Binding the ASCH domain-containing protein from Eubacteriales

The target was an ASCH domain-containing protein from Eubacteriales, possibly one domain of a longer chain, and the binder was a 94-residue miniprotein.

Target sequence: MKAITIRQPWASLIVSLDQNGRPLKSVETRSWKTGYRGPLAIHAGKFRPDMFFMGMNGKKMDIFAEAGLHGDNDILNLPYGAVIGKVTLVDCLPLEELAGYALDTPRERAFGNWSPGRYGWILSNPILFEKPIPARGKQGIWDWAPEEM

Starting binder: MKKVVLEVEVIREIRSKKTILYIVRLKFPNGKVIEMTIGGIPASAKSIKVVKAEAVPDPDNPSLAKVTVTIEIDGKREERISYIDKGYYDAPAQ

Modelled complex:
Amino acid sequence: MKAITIRQPWASLIVSLDQNGRPLKSVETRSWKTGYRGPLAIHAGKFRPDMFFMGMNGKKMDIFAEAGLHGDNDILNLPYGAVIGKVTLVDCLPLEELAGYALDTPRERAFGNWSPGRYGWILSNPILFEKPIPARGKQGIWDWAPEEM
Amino acid sequence: MKKVVLEVEVIREIRSKKTILYIVRLKFPNGKVIEMTIGGIPASAKSIKVVKAEAVPDPDNPSLAKVTVTIEIDGKREERISYIDKGYYDAPAQ
Repeated sequence: MKAITIRQPWASLIVSLDQNGRPLKSVETRSWKTGYRGPLAIHAGKFRPDMFFMGMNGKKMDIFAEAGLHGDNDILNLPYGAVIGKVTLVDCLPLEELAGYALDTPRERAFGNWSPGRYGWILSNPILFEKPIPARGKQGIWDWAPEEM
Repeated sequence: MKKVVLEVEVIREIRSKKTILYIVRLKFPNGKVIEMTIGGIPASAKSIKVVKAEAVPDPDNPSLAKVTVTIEIDGKREERISYIDKGYYDAPAQ
């Protein structure tokens, strides 16, 4: 299965739904585009952010809190160095073509770098694994071979 | 096991230069809802209709259900298949 390594908390947000069945983060913002479409494993990187919320404005903090991330302890308690779930990569679009969607979805804007010239990876149907599967991360899209059950 | 018919509503259309994305809300008979993004629609399409949505348990993955959304693009039917947590399928009615 193809995989991508993403830093926390973004990896956990990608594989999670809110109480209304909507992905907490469905647009992964990147400086590079891909032609890949299909299943995509989400690997949470090893980097543990320190003082993630320091200097963040209150409106943005409220968006994280509604997503279940109320403080730095919640960030540090996320899984790291593991494949934590999967999504479907549906499309990859220049962020300029998503400007209206971004304006209407403050949560998506809060959870990405929407600078011009970047790309939105459109993700759907997140599945959070019951248990993280330890794995080393790699750059780009890489081939992941899960343990056979 | 039996197919379960889902209510489907298009809640948003996102047009780009090359493609169209639909965001649909799928409602299970038990009242639970999810959102699903439908892609693979060329921007040149002149007629797009969401025909139906159905779910079945996935026999190969007991924690999952297979969701199939049938769309019609310029008169031709296509399927978009995805997988969800089976709890949405099995949850008791409200």

The target's site ran from a helical region holding E97, Y101 and D104, across a strand surface with V90, D91, L93, I122 and S124, to loop residues including R22, N125 and I127. All structures and outcomes here were computer predictions, and none was measured. Each variant was built on and compared with the best design so far, called the working design. Swap positions always refer to the binder.

The first variant, K to Y at position 17 with I to H at position 34, was predicted to diminish binding sharply. In a binder loop, K17 had rested against the target's E97 and made a backbone hydrogen bond to it, whereas tyrosine only grazed it. The histidine bonded to the backbone of target G21, but binder L21 lost contact with target D91. The loop may have been unseated.

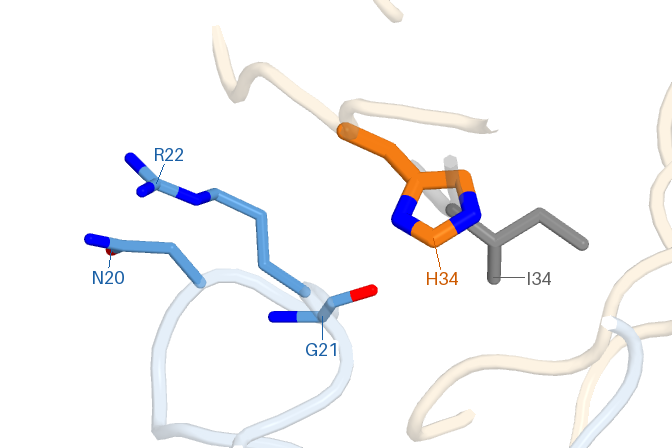
I to H at position 34 beside target N20, G21 and R22, with the old side chain gray, the new one orange and the target's residues blue. Throughout, dashed lines are the polar contacts of just the one model drawn; the text follows the consensus of the predictions, so the two can differ.

Swapping K to G at position 17 and Y to H at position 83 diminished predicted binding. Glycine kept the backbone bond to target E97 but had no side chain to lay against it, and histidine stayed as marginal as tyrosine near target N125 and I127. The missing lysine was the more visible explanation, though it was not tested alone.

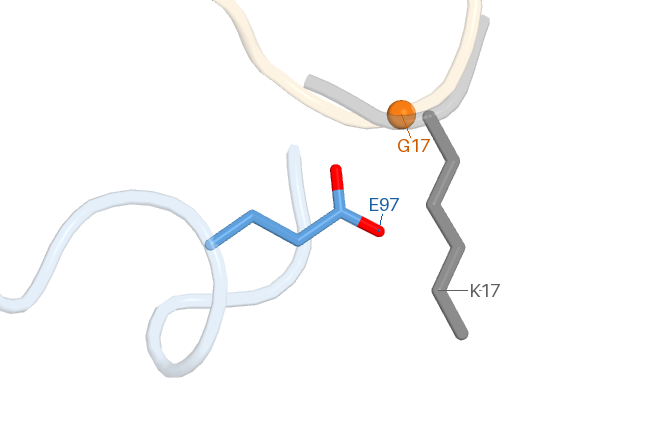
K to G at position 17, beside target E97.

R to D at position 25 with D to K at position 85 was predicted to boost binding. Neither old strand residue had held a steady contact. Now D25 formed a salt bridge with the target's R22, while K85 lay along target I127 and bonded to the backbone of L128, work suited to lysine's long stem and charged tip. Binder E35 also exchanged its backbone bond to target G21 for contact with P23. Both swaps entered the working design, with the credit undivided.

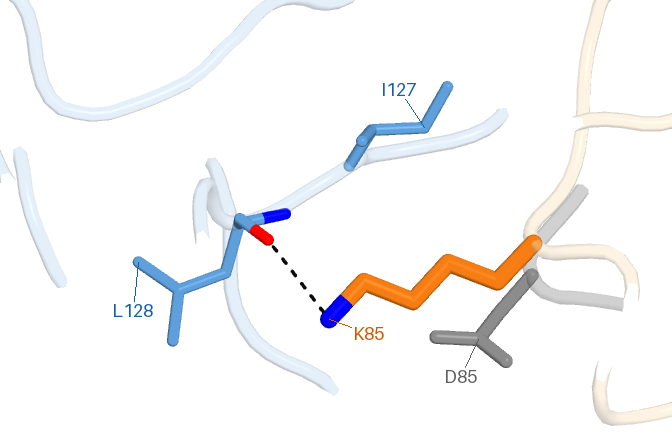
D to K at position 85, beside target I127 and L128.

Predicted binding fell steeply with R to I at position 12 and L to A at position 64. Binder R12 had leaned on the target's Y101 and paired with D104, and binder L64 had covered target I127. Neither shorter replacement kept a steady contact, and binder K85 lost its bond to target L128, so both ends of the interface probably suffered.

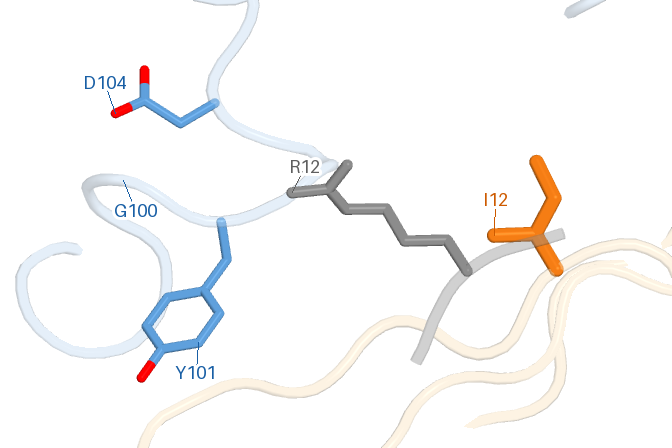
R to I at position 12, near target G100, Y101 and D104.

The variant with I to W at position 23 and K to V at position 85 was expected to diminish binding. Tryptophan met the target's Y101 as isoleucine had, but valine gave up the lysine's hold on target I127 and L128. Being short and unable to hydrogen-bond through its side chain, it seemed the likelier cause.

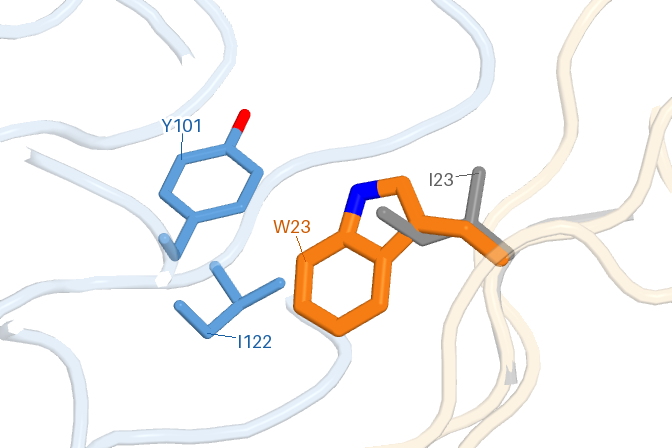
I to W at position 23, near target Y101 and I122.

Next came R to E at position 12 and I to R at position 81, which greatly diminished predicted binding. Glutamate still touched target Y101 and bonded to the backbone of A102, but could not pair with the acidic D104. Binder I14 and I23 picked up target L103, with I23 leaving Y101. Arginine at 81 lost even a faint contact with target T88. The charge reversal plausibly disturbed the fit against the helical region.

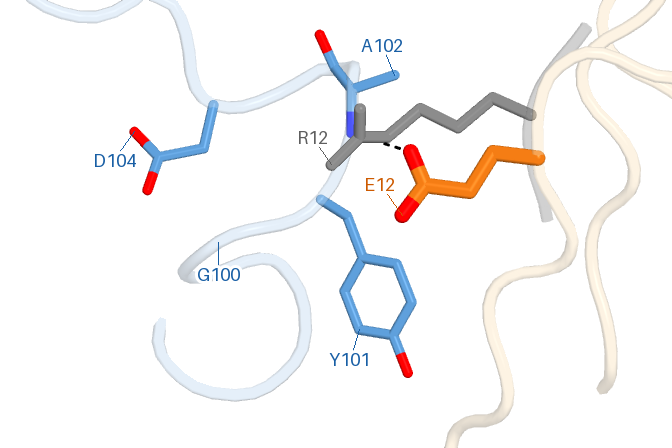
R to E at position 12, near target G100, Y101, A102 and D104.

L to I at position 21 and Y to I at position 83 left predicted binding essentially unchanged. On the binder's second strand, I21 kept the leucine's contacts with target D91 and I122 and added L93. Binder I83 settled onto target I127 as binder L64 left it, perhaps simply trading one hydrophobic cover for another. The working design stayed as it was.

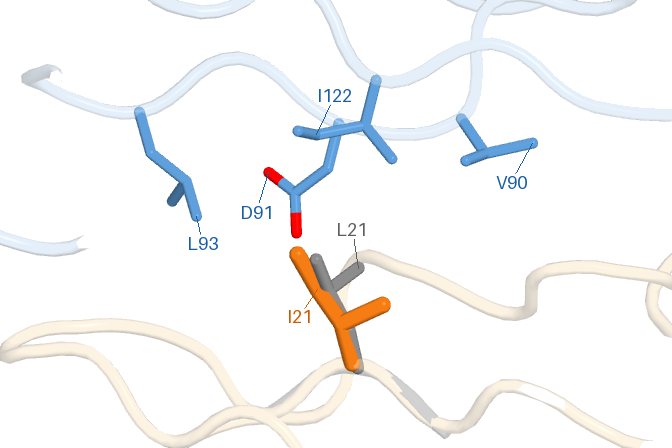
L to I at position 21, among target V90, D91, L93 and I122.

T to I at position 19 with T to V at position 37 also made little predicted difference. Isoleucine replaced a hydrogen bond to target D91 with packing against D91 and L93. Valine preserved the backbone bond to target S124, which needs no side-chain hydroxyl, and nestled against V90 and I122. The added packing may have just offset the lost polar contact.

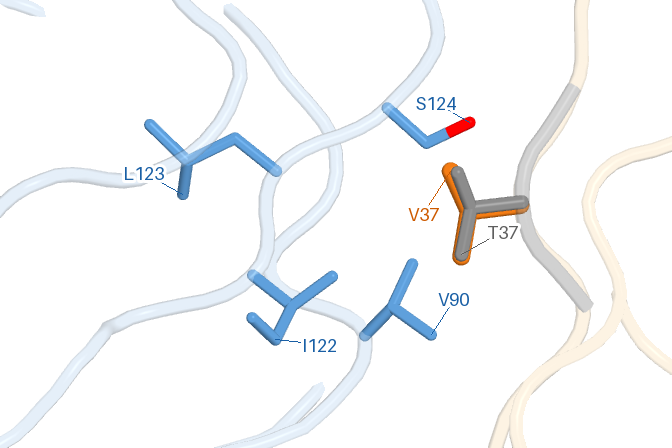
T to V at position 37, near target V90, I122, L123 and S124.

With R to H at position 15 and D to L at position 25, predicted binding held level. The arginine had only brushed target E97, and histidine made no lasting contact. Leucine gave up the salt bridge with target R22 but lay against that residue instead, suggesting that a nonpolar neighbor could serve as well as an acid.

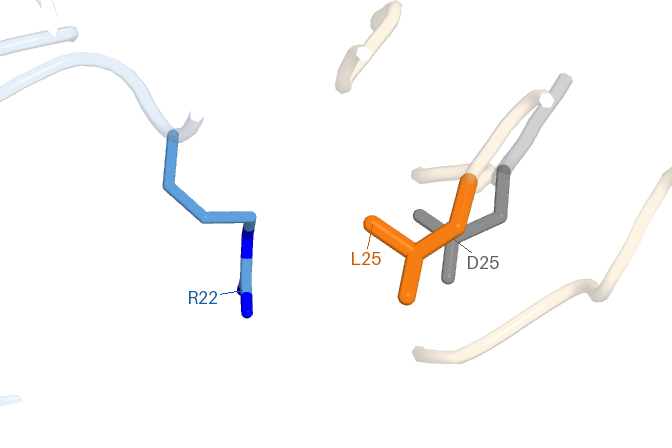
D to L at position 25, beside target R22.

No real change in binding was predicted for R to E at position 77 and I to V at position 84. Position 77 stayed clear of the target with either charge, and position 84 remained peripheral to target I127. Nearby, binder S82 lost its bond to target T88 and its packing with N125, while the backbone of binder Y83 gained a bond to N125, possibly in compensation.

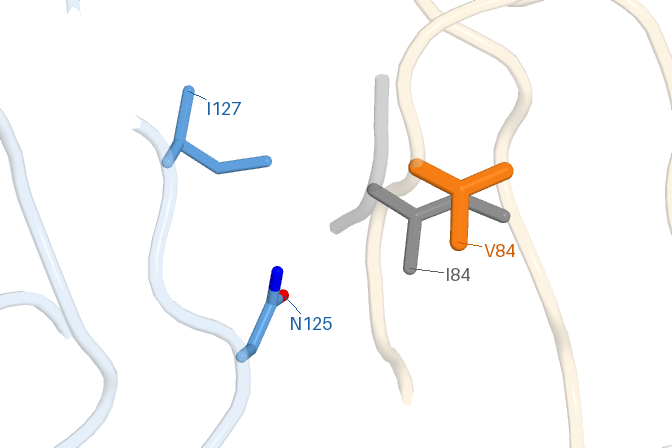
I to V at position 84, near target N125 and I127.

Pairing T to A at position 19 with T to V at position 37 was likewise neutral in the prediction. Valine again held target S124 and touched V90. Alanine lost the threonine's bond to target D91 and hardly reached the surface. Since alanine and isoleucine fared alike alongside V37, side-chain size at 19 appeared to matter little.

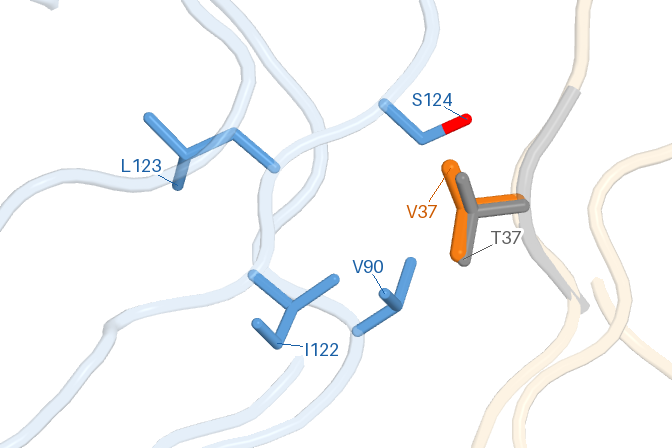
T to V at position 37, with target V90, I122, L123 and S124.

I to V at position 11 and S to N at position 82 neither boosted nor diminished predicted binding appreciably. Valine dropped a glancing contact with target R22. Asparagine stayed against target N125 without the serine's hydrogen bonds to it and T88, and the backbone of binder Y83 again bonded to N125. This edge seemed to accept alternative polar arrangements.

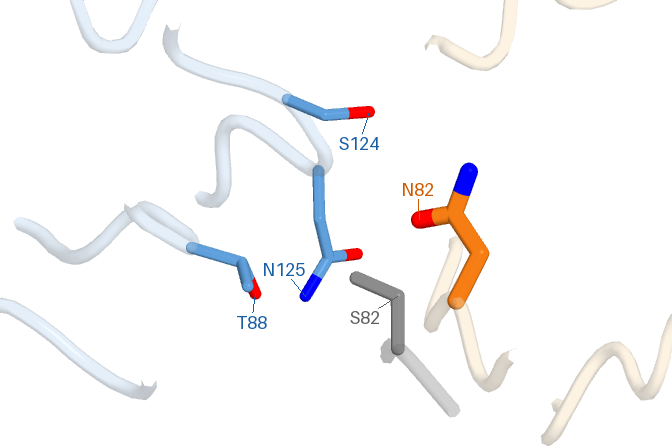
S to N at position 82, near target T88, S124 and N125.

Combining T to I at position 19 and Y to I at position 83 gave about the same predicted binding as the working design. Both repeated their earlier behavior: binder I19 traded a hydrogen bond for packing on target D91 and L93, and I83 took over target I127 from binder L64. These looked like exchanges of comparable contacts.

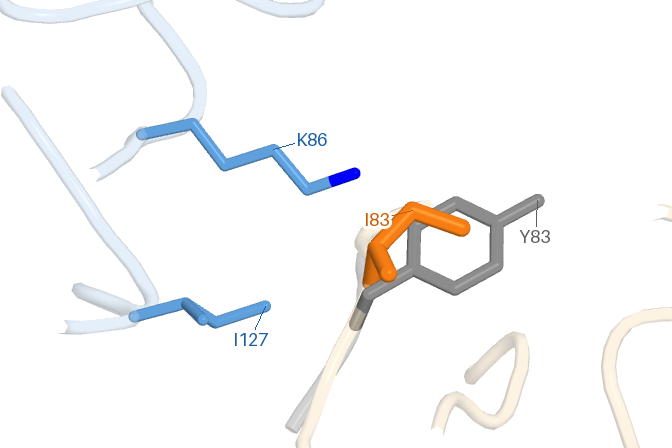
Y to I at position 83, near target K86 and I127.

D to R at position 25 together with E to D at position 35 was predicted to diminish binding. The arginine put a positive charge close to the target's R22, where there had been a salt bridge. The shorter acid at 35 still paired with R22 and regained the backbone bond to target G21, but no longer lay against R22 and P23. Repulsion and reduced packing could both have contributed.

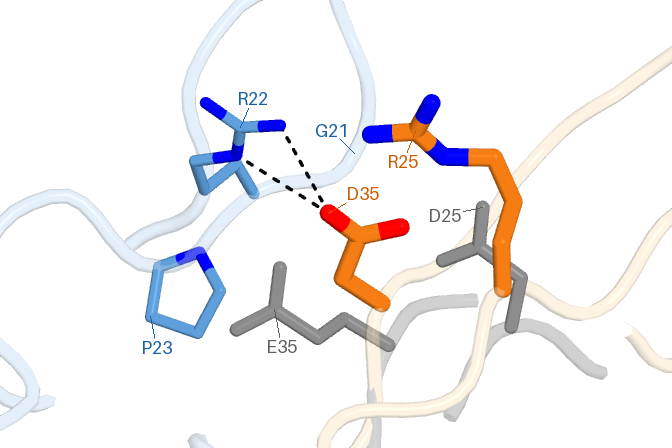
E to D at position 35 and D to R at position 25, near target G21, R22 and P23.

A large drop in predicted binding followed L to Y at position 21 and I to P at position 84. The model could not place this binder reliably, so there were no new contacts to interpret. Tyrosine may have been too bulky for the leucine's place against target D91 and I122, or proline, lacking a backbone NH, may have disrupted the binder's sixth strand.

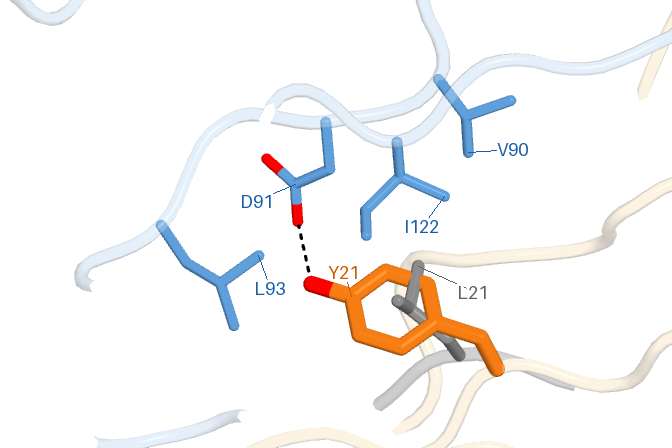
L to Y at position 21, with target V90, D91, L93 and I122.

I to K at position 14 and D to N at position 25 were predicted to diminish binding severely. The binder shifted, with lysine meeting target A102 where isoleucine had met Y101, and asparagine making no steady contact in place of the salt bridge to target R22. Binder R12 left target Y101 and D104 and ended up near the like-charged R22. As leucine had been tolerated at 25, losing the hydrophobic residue at 14 was the stronger suspect.

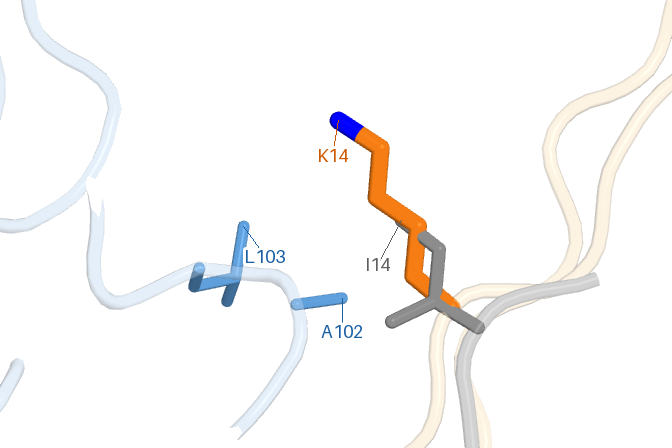
I to K at position 14 near target A102 and L103, with the old binder laid onto the new pose.

The variant with S to A at position 16 and I to V at position 34 boosted predicted binding and became the working design. Alanine sat against target L93 and E97 just as serine had, and valine, like isoleucine, only skimmed target N125. These contacts did not explain the gain, although a methyl group might suit L93 better than a hydroxyl.

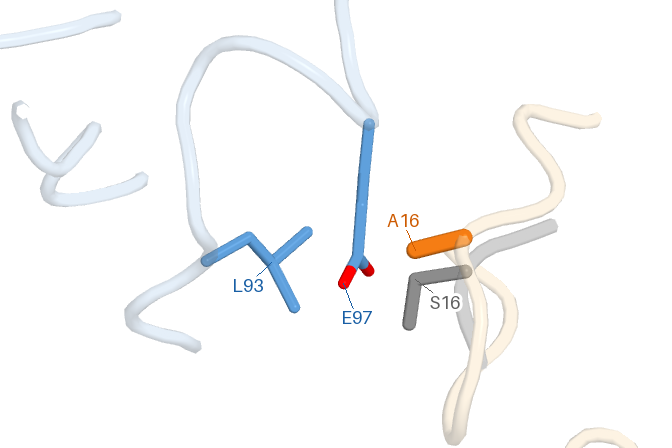
S to A at position 16, beside target L93 and E97.

A to S at position 16 with D to R at position 25 diminished predicted binding. Serine kept the same neighbors, target L93 and E97, but arginine forfeited the salt bridge with target R22 and found no steady partner. Binder L21 also lost target L93, and binder E35 lost P23 and its backbone bond to N125. Either reversal could have been responsible.

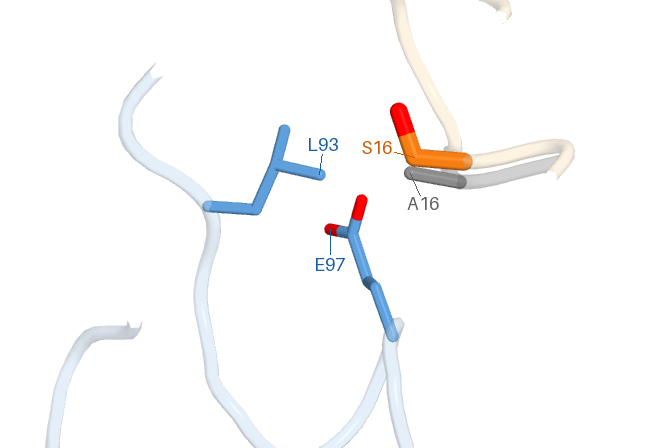
A to S at position 16, beside target L93 and E97.

The best design overall carried four swaps: S to A at position 16, R to D at position 25, I to V at position 34 and D to K at position 85. It was predicted to bind better than the start, with a confidently modelled interface.

Final binder: MKKVVLEVEVIREIRAKKTILYIVDLKFPNGKVVEMTIGGIPASAKSIKVVKAEAVPDPDNPSLAKVTVTIEIDGKREERISYIKKGYYDAPAQ

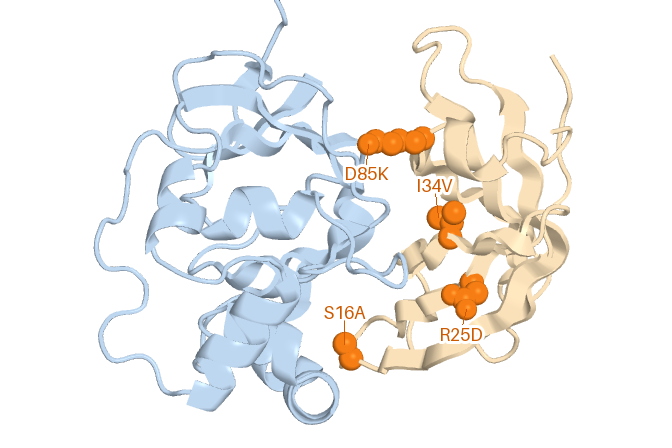
The whole final complex, with the target pale blue, the binder pale orange and the side chains that differ from the start as orange spheres.

Because swaps came in pairs, the preferences at single positions remained inferences. At the target's helical region, the predictions favored arginine at binder position 12 and a hydrophobic residue at 14, both against Y101, although the salt bridge to D104 was absent from the final model. They favored alanine at 16 and lysine at 17 beside target E97. On the target's strands, they favored leucine or isoleucine at 21 over D91, L93 and I122, and threonine or valine at 37 with its backbone bond to S124. Around target R22, they favored glutamate at 35 and aspartate or leucine at 25. At target I127 and L128, they favored lysine at 85 and hydrophobic cover from 64 or 83.

Binder positions 11, 15, 19, 77 and 82 tolerated the swaps tried. The predictions argued against variants that replaced R12, K17 or K85, put lysine at 14, returned arginine to 25, or combined tyrosine at 21 with proline at 84.